Tuning an antibody Fv against a bacterial response regulator

How do you cover a patch of methionines, isoleucines and aromatic rings without stranding the charged groups around its rim? That was the problem posed by this site, formed mainly by helices and loops on a Flavobacteriaceae response regulator with CheY-like receiver, AAA-type ATPase and DNA-binding domains. Every structure and binding outcome here was computed, and none was measured.

Target sequence: MKRILIVDDDRIIGEMLKYMFNFRGFEVWVTANAGEAYHTILQQKIELIILDKFLAGLDGIALCTTLTTNKNTAHVPVIMMSAHPEIKMECLRAGASAFISKPFEMNTLFENIEKVLGK

Starting Fv: VH: QVQLQESGPGLVKPSETLSVTCTVSGGSISSNHSIWGWIRQPPGKGLEWIGSIFIDVFTFYNPSLKSRVTISVDTSKNQFSLKLSSVTAADTAVYYCARVRFWRRRSSDSESYDLTQHWGQGTLVTVSS VL: DIQMTQSPSTLSASVGDSVTITCRASQSILKALAWYQQKPGKAPKLLIYKASTLQSGVPSRFSGSGSGTEFTLTISSLQPDDFATYYCQQLFYFPPTFGQGTKLEIK

A model of the two together, with the target as the first chain:
């Protein structure tokens, strides 16, 4: 069972995604707090991070860079999500393994997750 | 109070694209925590969920229809629309739009389900030569 | 997808009777079940949600029960207005799937 962390400052979006992922057999944590993300990744042994670009109090690209360059978390792939498709290359340069534009089709998100985890 | 009304073509030829539009009144389709959906019912048969949209976040389609379905939004007209491509006679149905809000019970102190079900009256679309 | 099975497919009854319709889920959906009434040419109308909670404006002769995989809709003291088709719907998993329907006919 794969362990996923969703970092999204909109509680309703995070809970809806968690519900959808649980149906597919993922074990999911949701946080709106970027400071909690690092601790959660280590404590819960998170295997994939889904990160929204716009976070309360922190730029998601900055968090992605931090996580992908930290020796304790760099092994965990990050999928970035944003309503702004023009930032894709900036997300990938920050070390993201994939970029998903909002709005997305839910089954397409699952396919991207499987691809990223299969690498 | 939110009201929904479908408008559709009535008749569509096989292999063409079926298009139905839902006009919402009495509230904004962009309001928080609303999921908008399409359900169909072939004559004399049961209900089939087609797909739903959480505006600006995701769409979620019935896997049996996924390759042929698109749901889109026009917030300036307070409308959302269904397109179903490559239709056959099996796609003949009454098409309903609906406001669907989904809550999930999680524990003994769980969040309650708030199921606000507003349905349009439905519009029949017939697929025929 | 979660399969929802209703029984019976058709039910004949008289005004004043009490009837029970059942709905079975292929997996546990806890209490995330709704019941709808549909009359010919009309959209479905929500009757019950969370398995047993009546929607505002629905007569108390309608009641729902169940949890997990087994659910019932009971209509006591049938009125002429109650002869319709009834559907259950699960709301725990996506996609939210419907039962095949039960037609309640006047005897």
């Amino acid at each position: 069972m794969k362990r996923i962390l969703i970092v999204d400052d909109d509680r309703i979006i995070g809970e809806m995604l968690k519900y959808m992922f649980n149906f597919r057999g993922f074990e999911v944590w949701v946080t709106a707090n970027a400071g909690e993300a690092y601790h959660t990744i280590l404590q819960q042994k998170i295997e994939l991070i889904i990160l929204d670009k716009f976070l309360a109090g922190l730029d998601g690209i900055a968090l992605c860079t931090t996580l992908t360059t930290n020796k304790n978390t760099a092994h965990v792939p990050v999928i970035m999500m944003s309503a702004h498709p023009e930032i894709k290359m900036e997300c990938l340069r920050a070390g993201a393994s994939a970029f998903i534009s909002k709005p997305f089709e839910m089954n397409t998100l699952f396919e991207n997750i499987e691809k990223v985890l299969g690498k | 109070q939110v009201q929904l009304q479908e408008s559709g073509p009535g008749l569509v030829k096989p292999s063409e694209t079926l298009s139905v539009t839902c006009t919402v009144s009495g509230g904004s389709i962009s309001s928080n925590h609303s999921i908008w959906g399409w359900i169909r019912q072939p004559p004399g048969k049961g209900l089939e969920w087609i797909g739903s949209i959480f505006i600006d976040v995701f769409t979620f389609y019935n896997p049996s229809l996924k390759s042929r379905v698109t749901i889109s939004v026009d917030t300036s007209k307070n409308q959302f629309s269904l397109k179903l491509s490559s239709v056959t006679a099996a796609d003949t149905a009454v098409y309903y739009c609906a406001r669907v809000r989904f809550w999930r019970r999680r524990s003994s102190d769980s969040e309650s389900y708030d199921l606000t079900q507003h349905w349009g009256q439905g519009t029949l679309v017939t697929v025929s030569s | 997808d979660i399969q929802m099975t209703q029984s019976p497919s058709t039910l004949s009854a008289s005004v004043g009777d009490s009837v029970t319709i059942t709905c079975r889920a292929s997996q546990s959906i806890l209490k995330a079940l709704a019941w709808y009434q549909q009359k010919p040419g009309k959209a479905p109308k929500l009757l019950i949600y969370k398995a047993s909670t009546l929607q505002s404006g629905v007569p108390s002769r309608f009641s729902g029960s169940g949890s997990g995989t087994e659910f019932t809709l009971t209509i006591s003291s049938l009125q002429p207005d109650d002869f319709a088709t009834y559907y259950c719907q699960q709301l725990f998993y996506f996609p939210p799937t419907f039962g095949q329907g039960t037609k309640l006919e006047i005897k």

Binder residues are marked HC (heavy chain) or LC (light chain) and numbered sequentially along each chain; unmarked residues belong to the target. Initially, CDR-H2 made backbone hydrogen bonds to Phe104 and Met106, CDR-H1 lay against Ile12 and Met16, and CDR-H3 and CDR-L3 met at Tyr19. Each trial was compared with the baseline, the best design up to that point.

1. With HC I35L, HC R106Y, LC L91Y and LC Y93F, the modelled interaction got weaker. No reliable pose emerged, so blame could not be assigned. HC Ile35 had rested on Met16, and LC Tyr93 on Phe23 while bonding to Tyr19 through its backbone. The other replaced residues had made little or no contact.

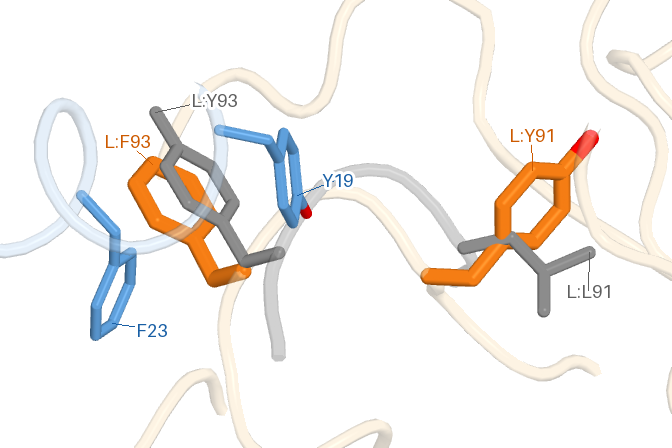
LC Y93F and L91Y overlaid on the earlier pose near Tyr19 and Phe23, with old side chains gray, new ones orange and target residues blue. Each close-up shows one of several predicted models, with close polar atoms joined by dashes; some don't hold up in repeat predictions, and the text doesn't count them.

2. HC F54L, HC T59G, HC Y61F and LC F92Y left predicted binding about the same. The pose shifted, HC Leu54 met Met16 instead of Ile13, and HC 61 and LC 92 lost their hydrogen bonds. HC Gly59 kept the bonds to Phe104 and Met106, which need only main-chain atoms.

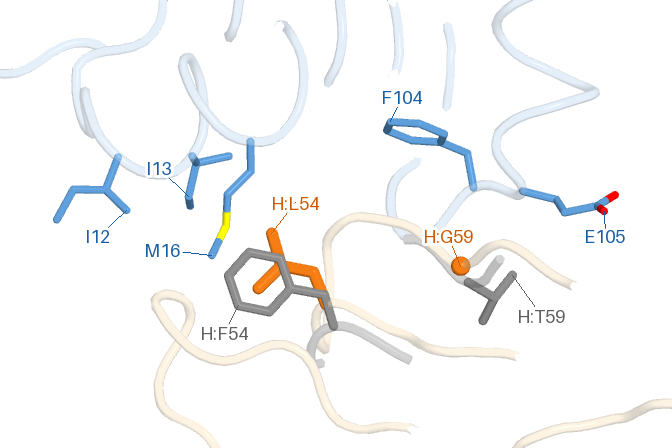
HC T59G and F54L with Ile12, Ile13, Met16, Phe104 and Glu105.

3. HC H33Y with LC F92Y was expected to enhance affinity, and became the baseline. In CDR-H1, the histidine had contacted Ile12, whereas the larger tyrosine also reached Ile13 and Met16 and hydrogen-bonded to Asp10. LC Tyr92 lost the backbone bond to Tyr19 and only grazed Asn22 and Phe23. HC Tyr33 seemed the likelier contributor, though it was not tested alone.

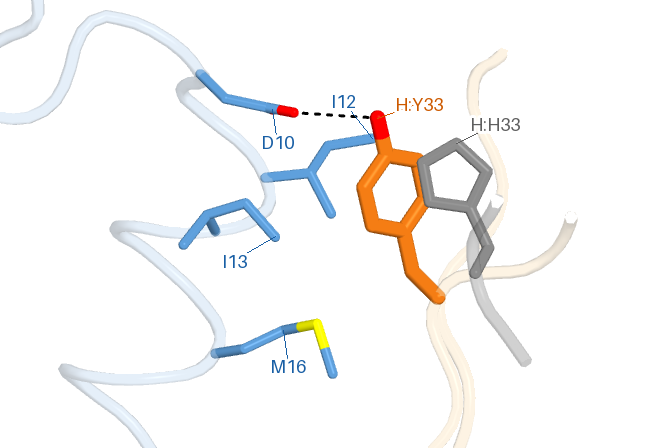
HC H33Y with Asp10, Ile12, Ile13 and Met16.

4. The predicted effect of HC F60T plus HC R105S was strongly negative. HC Phe60 in CDR-H2 had covered Met20, Met106 and Phe110, but threonine retained only Met106. HC Ser105 gave up the arginine's contact with Ile12. A hydroxyl may have suited the greasy patch poorly, but either substitution could have been responsible.

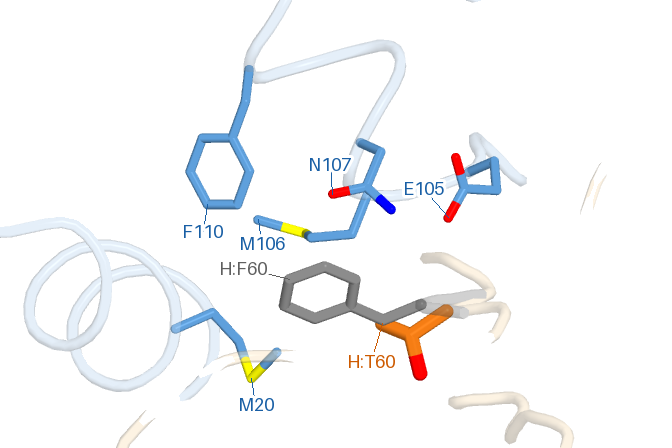
HC F60T with Met20, Glu105, Met106, Asn107 and Phe110.

5. HC R101K and HC Y113W, both in CDR-H3, were computed to be roughly neutral. The tryptophan stayed against Glu15 and added a hydrogen bond, while the lysine lost the arginine's contact with Tyr19. Gains and losses may have cancelled.

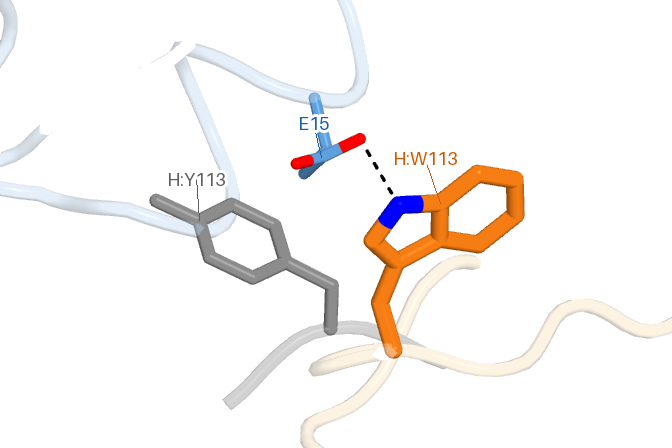
HC Y113W beside Glu15, with the old binder overlaid on the new pose.

6. LC Y93Q, in CDR-L3, was predicted to bind worse. Glutamine actually made more contact with Phe23 than tyrosine had, so the local picture did not explain this. Further away, HC Tyr33 lost Ile13 and Met16, and HC Ile35 lost Tyr19, hinting at a cost elsewhere in the interface.

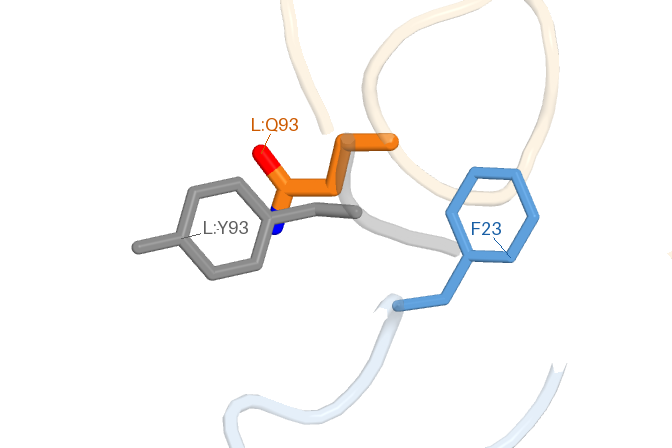
LC Y93Q beside Phe23.

7. HC F58Y with HC E111D was computed to be highly unfavorable. The complex had no dependable pose. HC Phe58 had nestled among Leu17, Met20, Phe104 and Met106, where an added hydroxyl might lack room or a partner. HC Glu111 had formed a salt bridge with Arg11, which the shorter aspartate might struggle to reach.

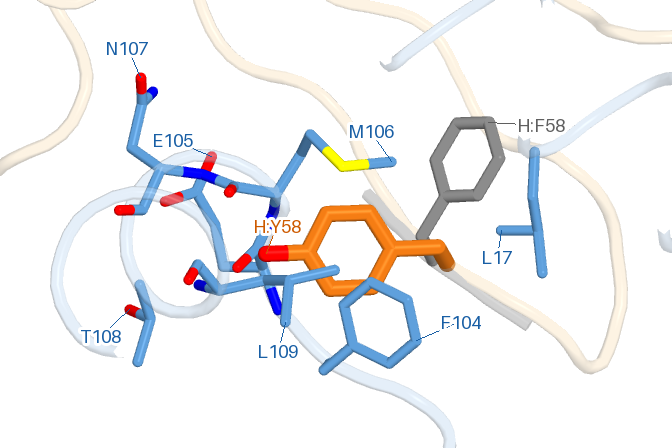
HC F58Y overlaid on the earlier pose, near Leu17 and the stretch from Phe104 to Leu109.

8. Combining HC I35V, HC F60E, HC R105L and LC F94N made the modelled interaction much weaker. Again the pose was uncertain. The original residues had contacted Met16 and Tyr19, the Met20 patch, Ile12 and, marginally, Phe23, respectively. A carboxylate at HC 60 was a plausible culprit, since burying charge against methionines is costly.

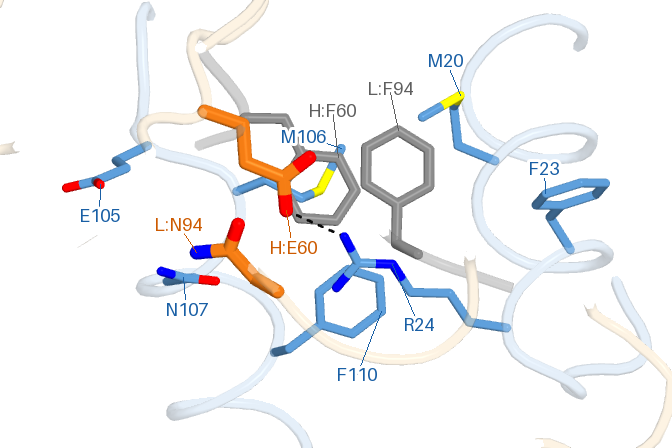
HC F60E and LC F94N with target residues including Met20, Phe23, Met106 and Phe110.

9. HC F54K, HC V57M, HC D114L and LC F94P had a positive predicted effect and were all carried forward. HC Met57 kept valine's backbone bond and packing with Phe104, and extended to Ile13, Leu17 and Lys102. HC Leu114 engaged Tyr19 through packing and a backbone bond, where aspartate had made no lasting contact. LC Pro94 settled against Phe23, while HC Lys54 kept Met16 but lost Ile13. Added nonpolar contact may have outweighed the loss of HC Tyr33's bond to Asp10.

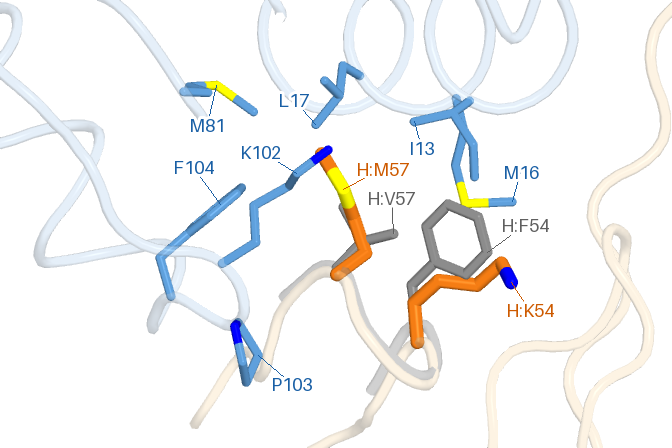
HC V57M and F54K with target residues including Ile13, Met16, Leu17, Lys102 and Phe104.

10. Predicted affinity hardly moved with HC F102M, LC L91W, LC Y93I and LC P94F. HC Met102 kept Glu15 and Met16 but lost Tyr19, and LC Phe94 stayed on Phe23. LC 91 lost its backbone bond to Tyr19, and LC 93 its hydrogen bond to Arg24, suggesting that neither bond was essential.

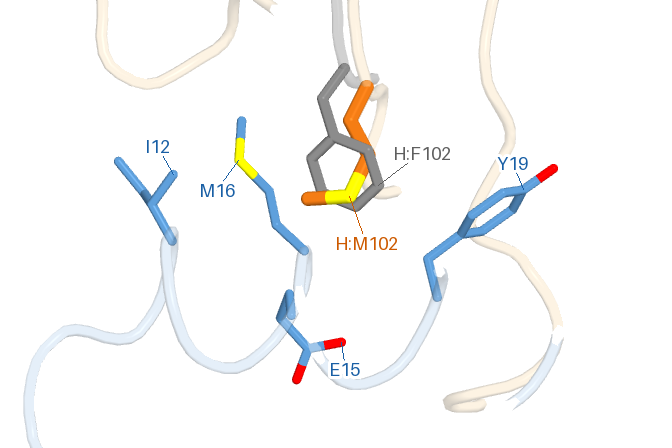
HC F102M with Ile12, Glu15, Met16 and Tyr19.

11. LC L91T with LC Y93R made no real difference to the modelled interaction. Threonine preserved the backbone bond to Tyr19. Arginine kept Phe23 and exchanged Arg24 for Asn22, while neighboring CDR-L3 residues gained contacts with Tyr19 and Met20, perhaps compensating.

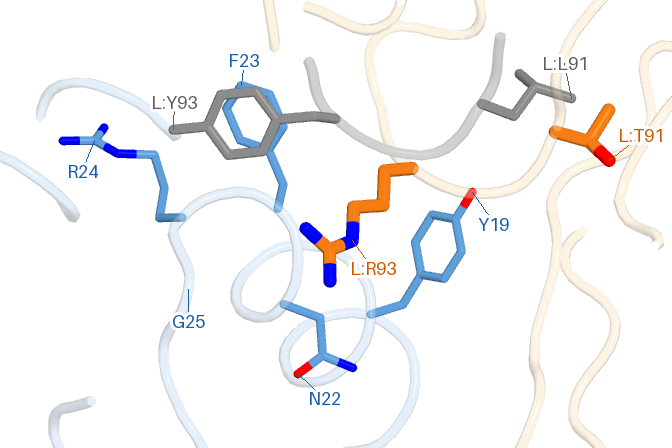
LC Y93R and L91T with Tyr19, Asn22, Phe23, Arg24 and Gly25.

12. HC Y33F, HC F58L, HC Y61F and HC F102N were expected to reduce affinity sharply. No convincing pose remained. HC Y61F had been tolerated in trial 2, and HC Y33F preserved the ring that had lain on Ile12. Suspicion therefore fell on losing the rings of HC Phe58, in its hydrophobic pocket, and HC Phe102, across Glu15, Met16 and Tyr19.

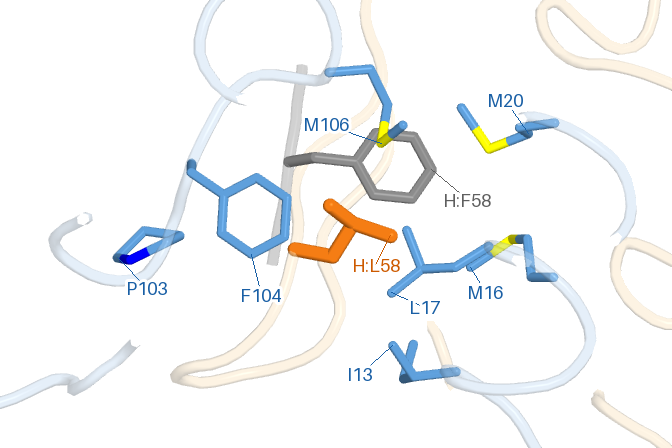
HC F58L with target residues including Met16, Leu17, Met20, Phe104 and Met106.

13. With LC K31T and LC P96W, the modelled interaction got stronger, giving a new baseline. Neither original residue had steadily touched the target, nor did LC Thr31. The indole of LC Trp96, however, reached from CDR-L3 to Met20, making it the more likely contributor. The gain came despite losing the salt bridge from HC Lys66 to the target's Glu111.

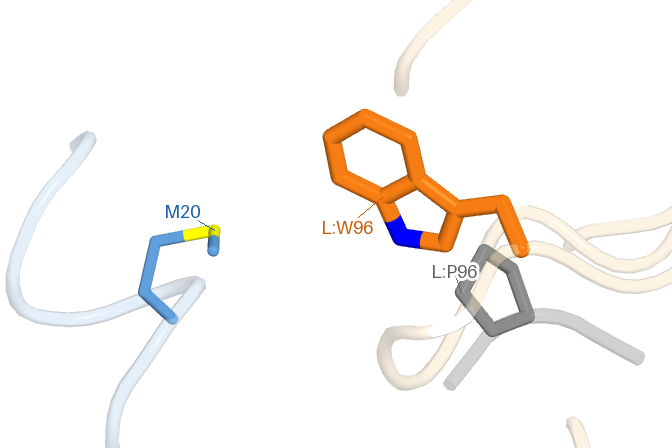
LC P96W beside Met20.

14. HC F60V alone was computed to be favorable and was kept. Valine contacted Met20 and Met106 just as phenylalanine had, and LC Tyr92 gained a backbone bond to Asn22. With LC Trp96 now also on Met20, a smaller residue may have fitted better. Valine resembles the threonine of trial 4 in shape but lacks its hydroxyl, although the differing backgrounds prevented a clean comparison.

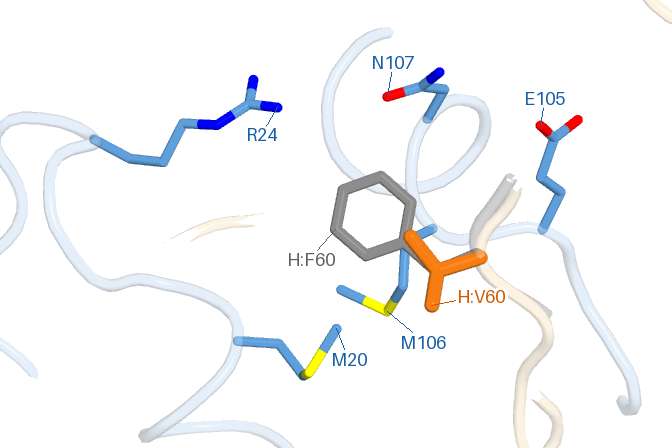
HC F60V with Met20, Arg24, Glu105, Met106 and Asn107.

15. The predicted effect of HC N32L was negative. The CDR-H1 asparagine had sat against Ile12, whereas leucine only brushed Asp10 and Met16. Extra hydrophobicity apparently could not make up for poorer placement.

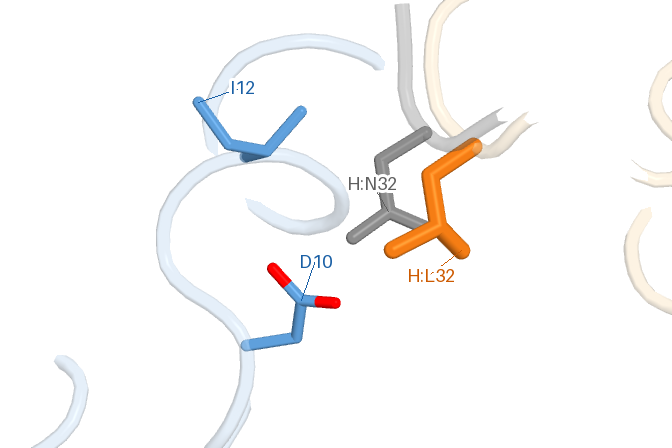
HC N32L with Asp10 and Ile12.

16. A variant with HC F58E, HC S112G, LC Y93L and LC P94A was predicted to bind far worse. It could not be placed reliably. The replaced HC 112 and LC residues had touched Tyr19, Phe23, Arg24 and, lightly, Met20. The most suspect change was putting a charge where HC Phe58 had filled the hydrophobic pocket.

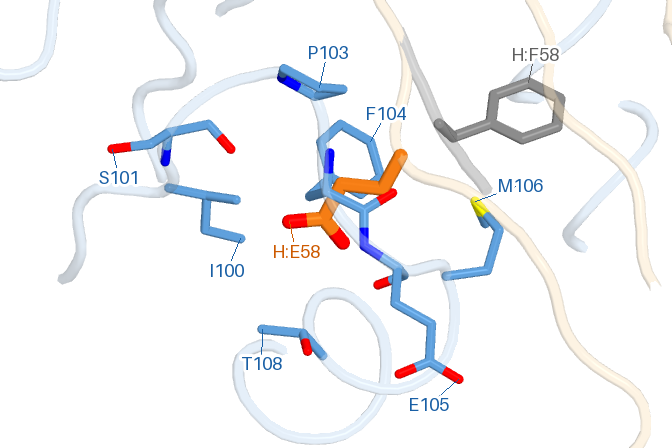
HC F58E overlaid on the earlier pose, near target residues including Pro103, Phe104 and Met106.

17. HC I35L, HC D56G, HC S110G and HC L115K were expected to enhance affinity, and became the baseline. Their own contacts explained little: HC Leu35 still met Met16, HC Gly56 still skimmed Lys102 and Pro103, and the others made no steady contact. Elsewhere, HC Phe102 and HC Arg104 gained Ile12, and HC Arg105 formed a salt bridge with Glu15, so CDR-H3 may have settled differently. HC I35L had also been in trial 1, so that setback could not be read as a ban on leucine.

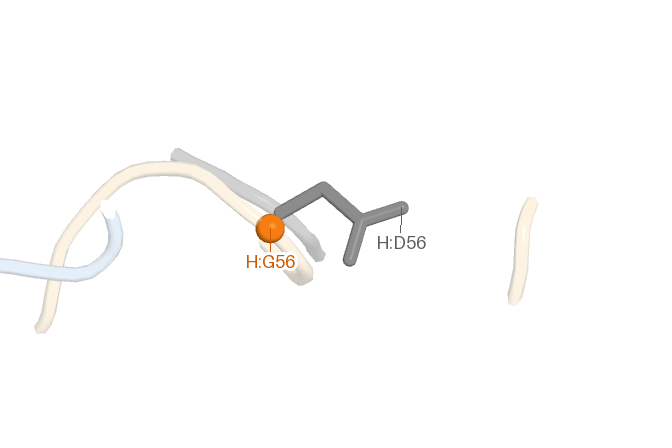
HC D56G, with no target residue close enough to be drawn.

The best design combined the substitutions from trials 3, 9, 13, 14 and 17. It had a confidently modelled interface and was predicted to bind far better than the starting Fv.

Final Fv: VH: QVQLQESGPGLVKPSETLSVTCTVSGGSISSNYSLWGWIRQPPGKGLEWIGSIKIGMFTVYNPSLKSRVTISVDTSKNQFSLKLSSVTAADTAVYYCARVRFWRRRSSDGESYLKTQHWGQGTLVTVSS VL: DIQMTQSPSTLSASVGDSVTITCRASQSILTALAWYQQKPGKAPKLLIYKASTLQSGVPSRFSGSGSGTEFTLTISSLQPDDFATYYCQQLYYPPWTFGQGTKLEIK

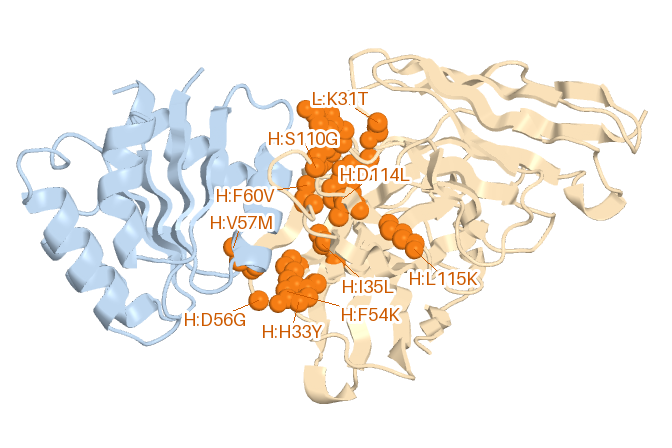
The final complex, with the target pale blue, the binder pale orange and side chains that differ from the start as orange spheres.

Overall, the predictions favored a CDR-H2 anchored by backbone bonds from HC 57 and HC 59 to Phe104 and Met106, with nonpolar side chains around it. That meant a long methionine at HC 57, phenylalanine at HC 58, and a compact valine at HC 60 alongside LC Trp96 on Met20. Along the neighboring helix, they favored HC Tyr33 and HC Asn32 near Ile12, an aliphatic HC 35 on Met16, phenylalanine or methionine at HC 102, and leucine at HC 114 against Tyr19. Only the preferences at HC 60 and HC 32, and for tyrosine over glutamine at LC 93, came from single substitutions.

The models argued against replacing HC Phe58, since every variant that did so lost its pose, albeit with other changes present. Polar or charged groups at HC 60, and asparagine at HC 102, also appeared only in much poorer variants. Charge seemed better left at the rim, as with HC Arg105 beside Glu15, though even there it lay close to the like charges of Arg11 and Lys18.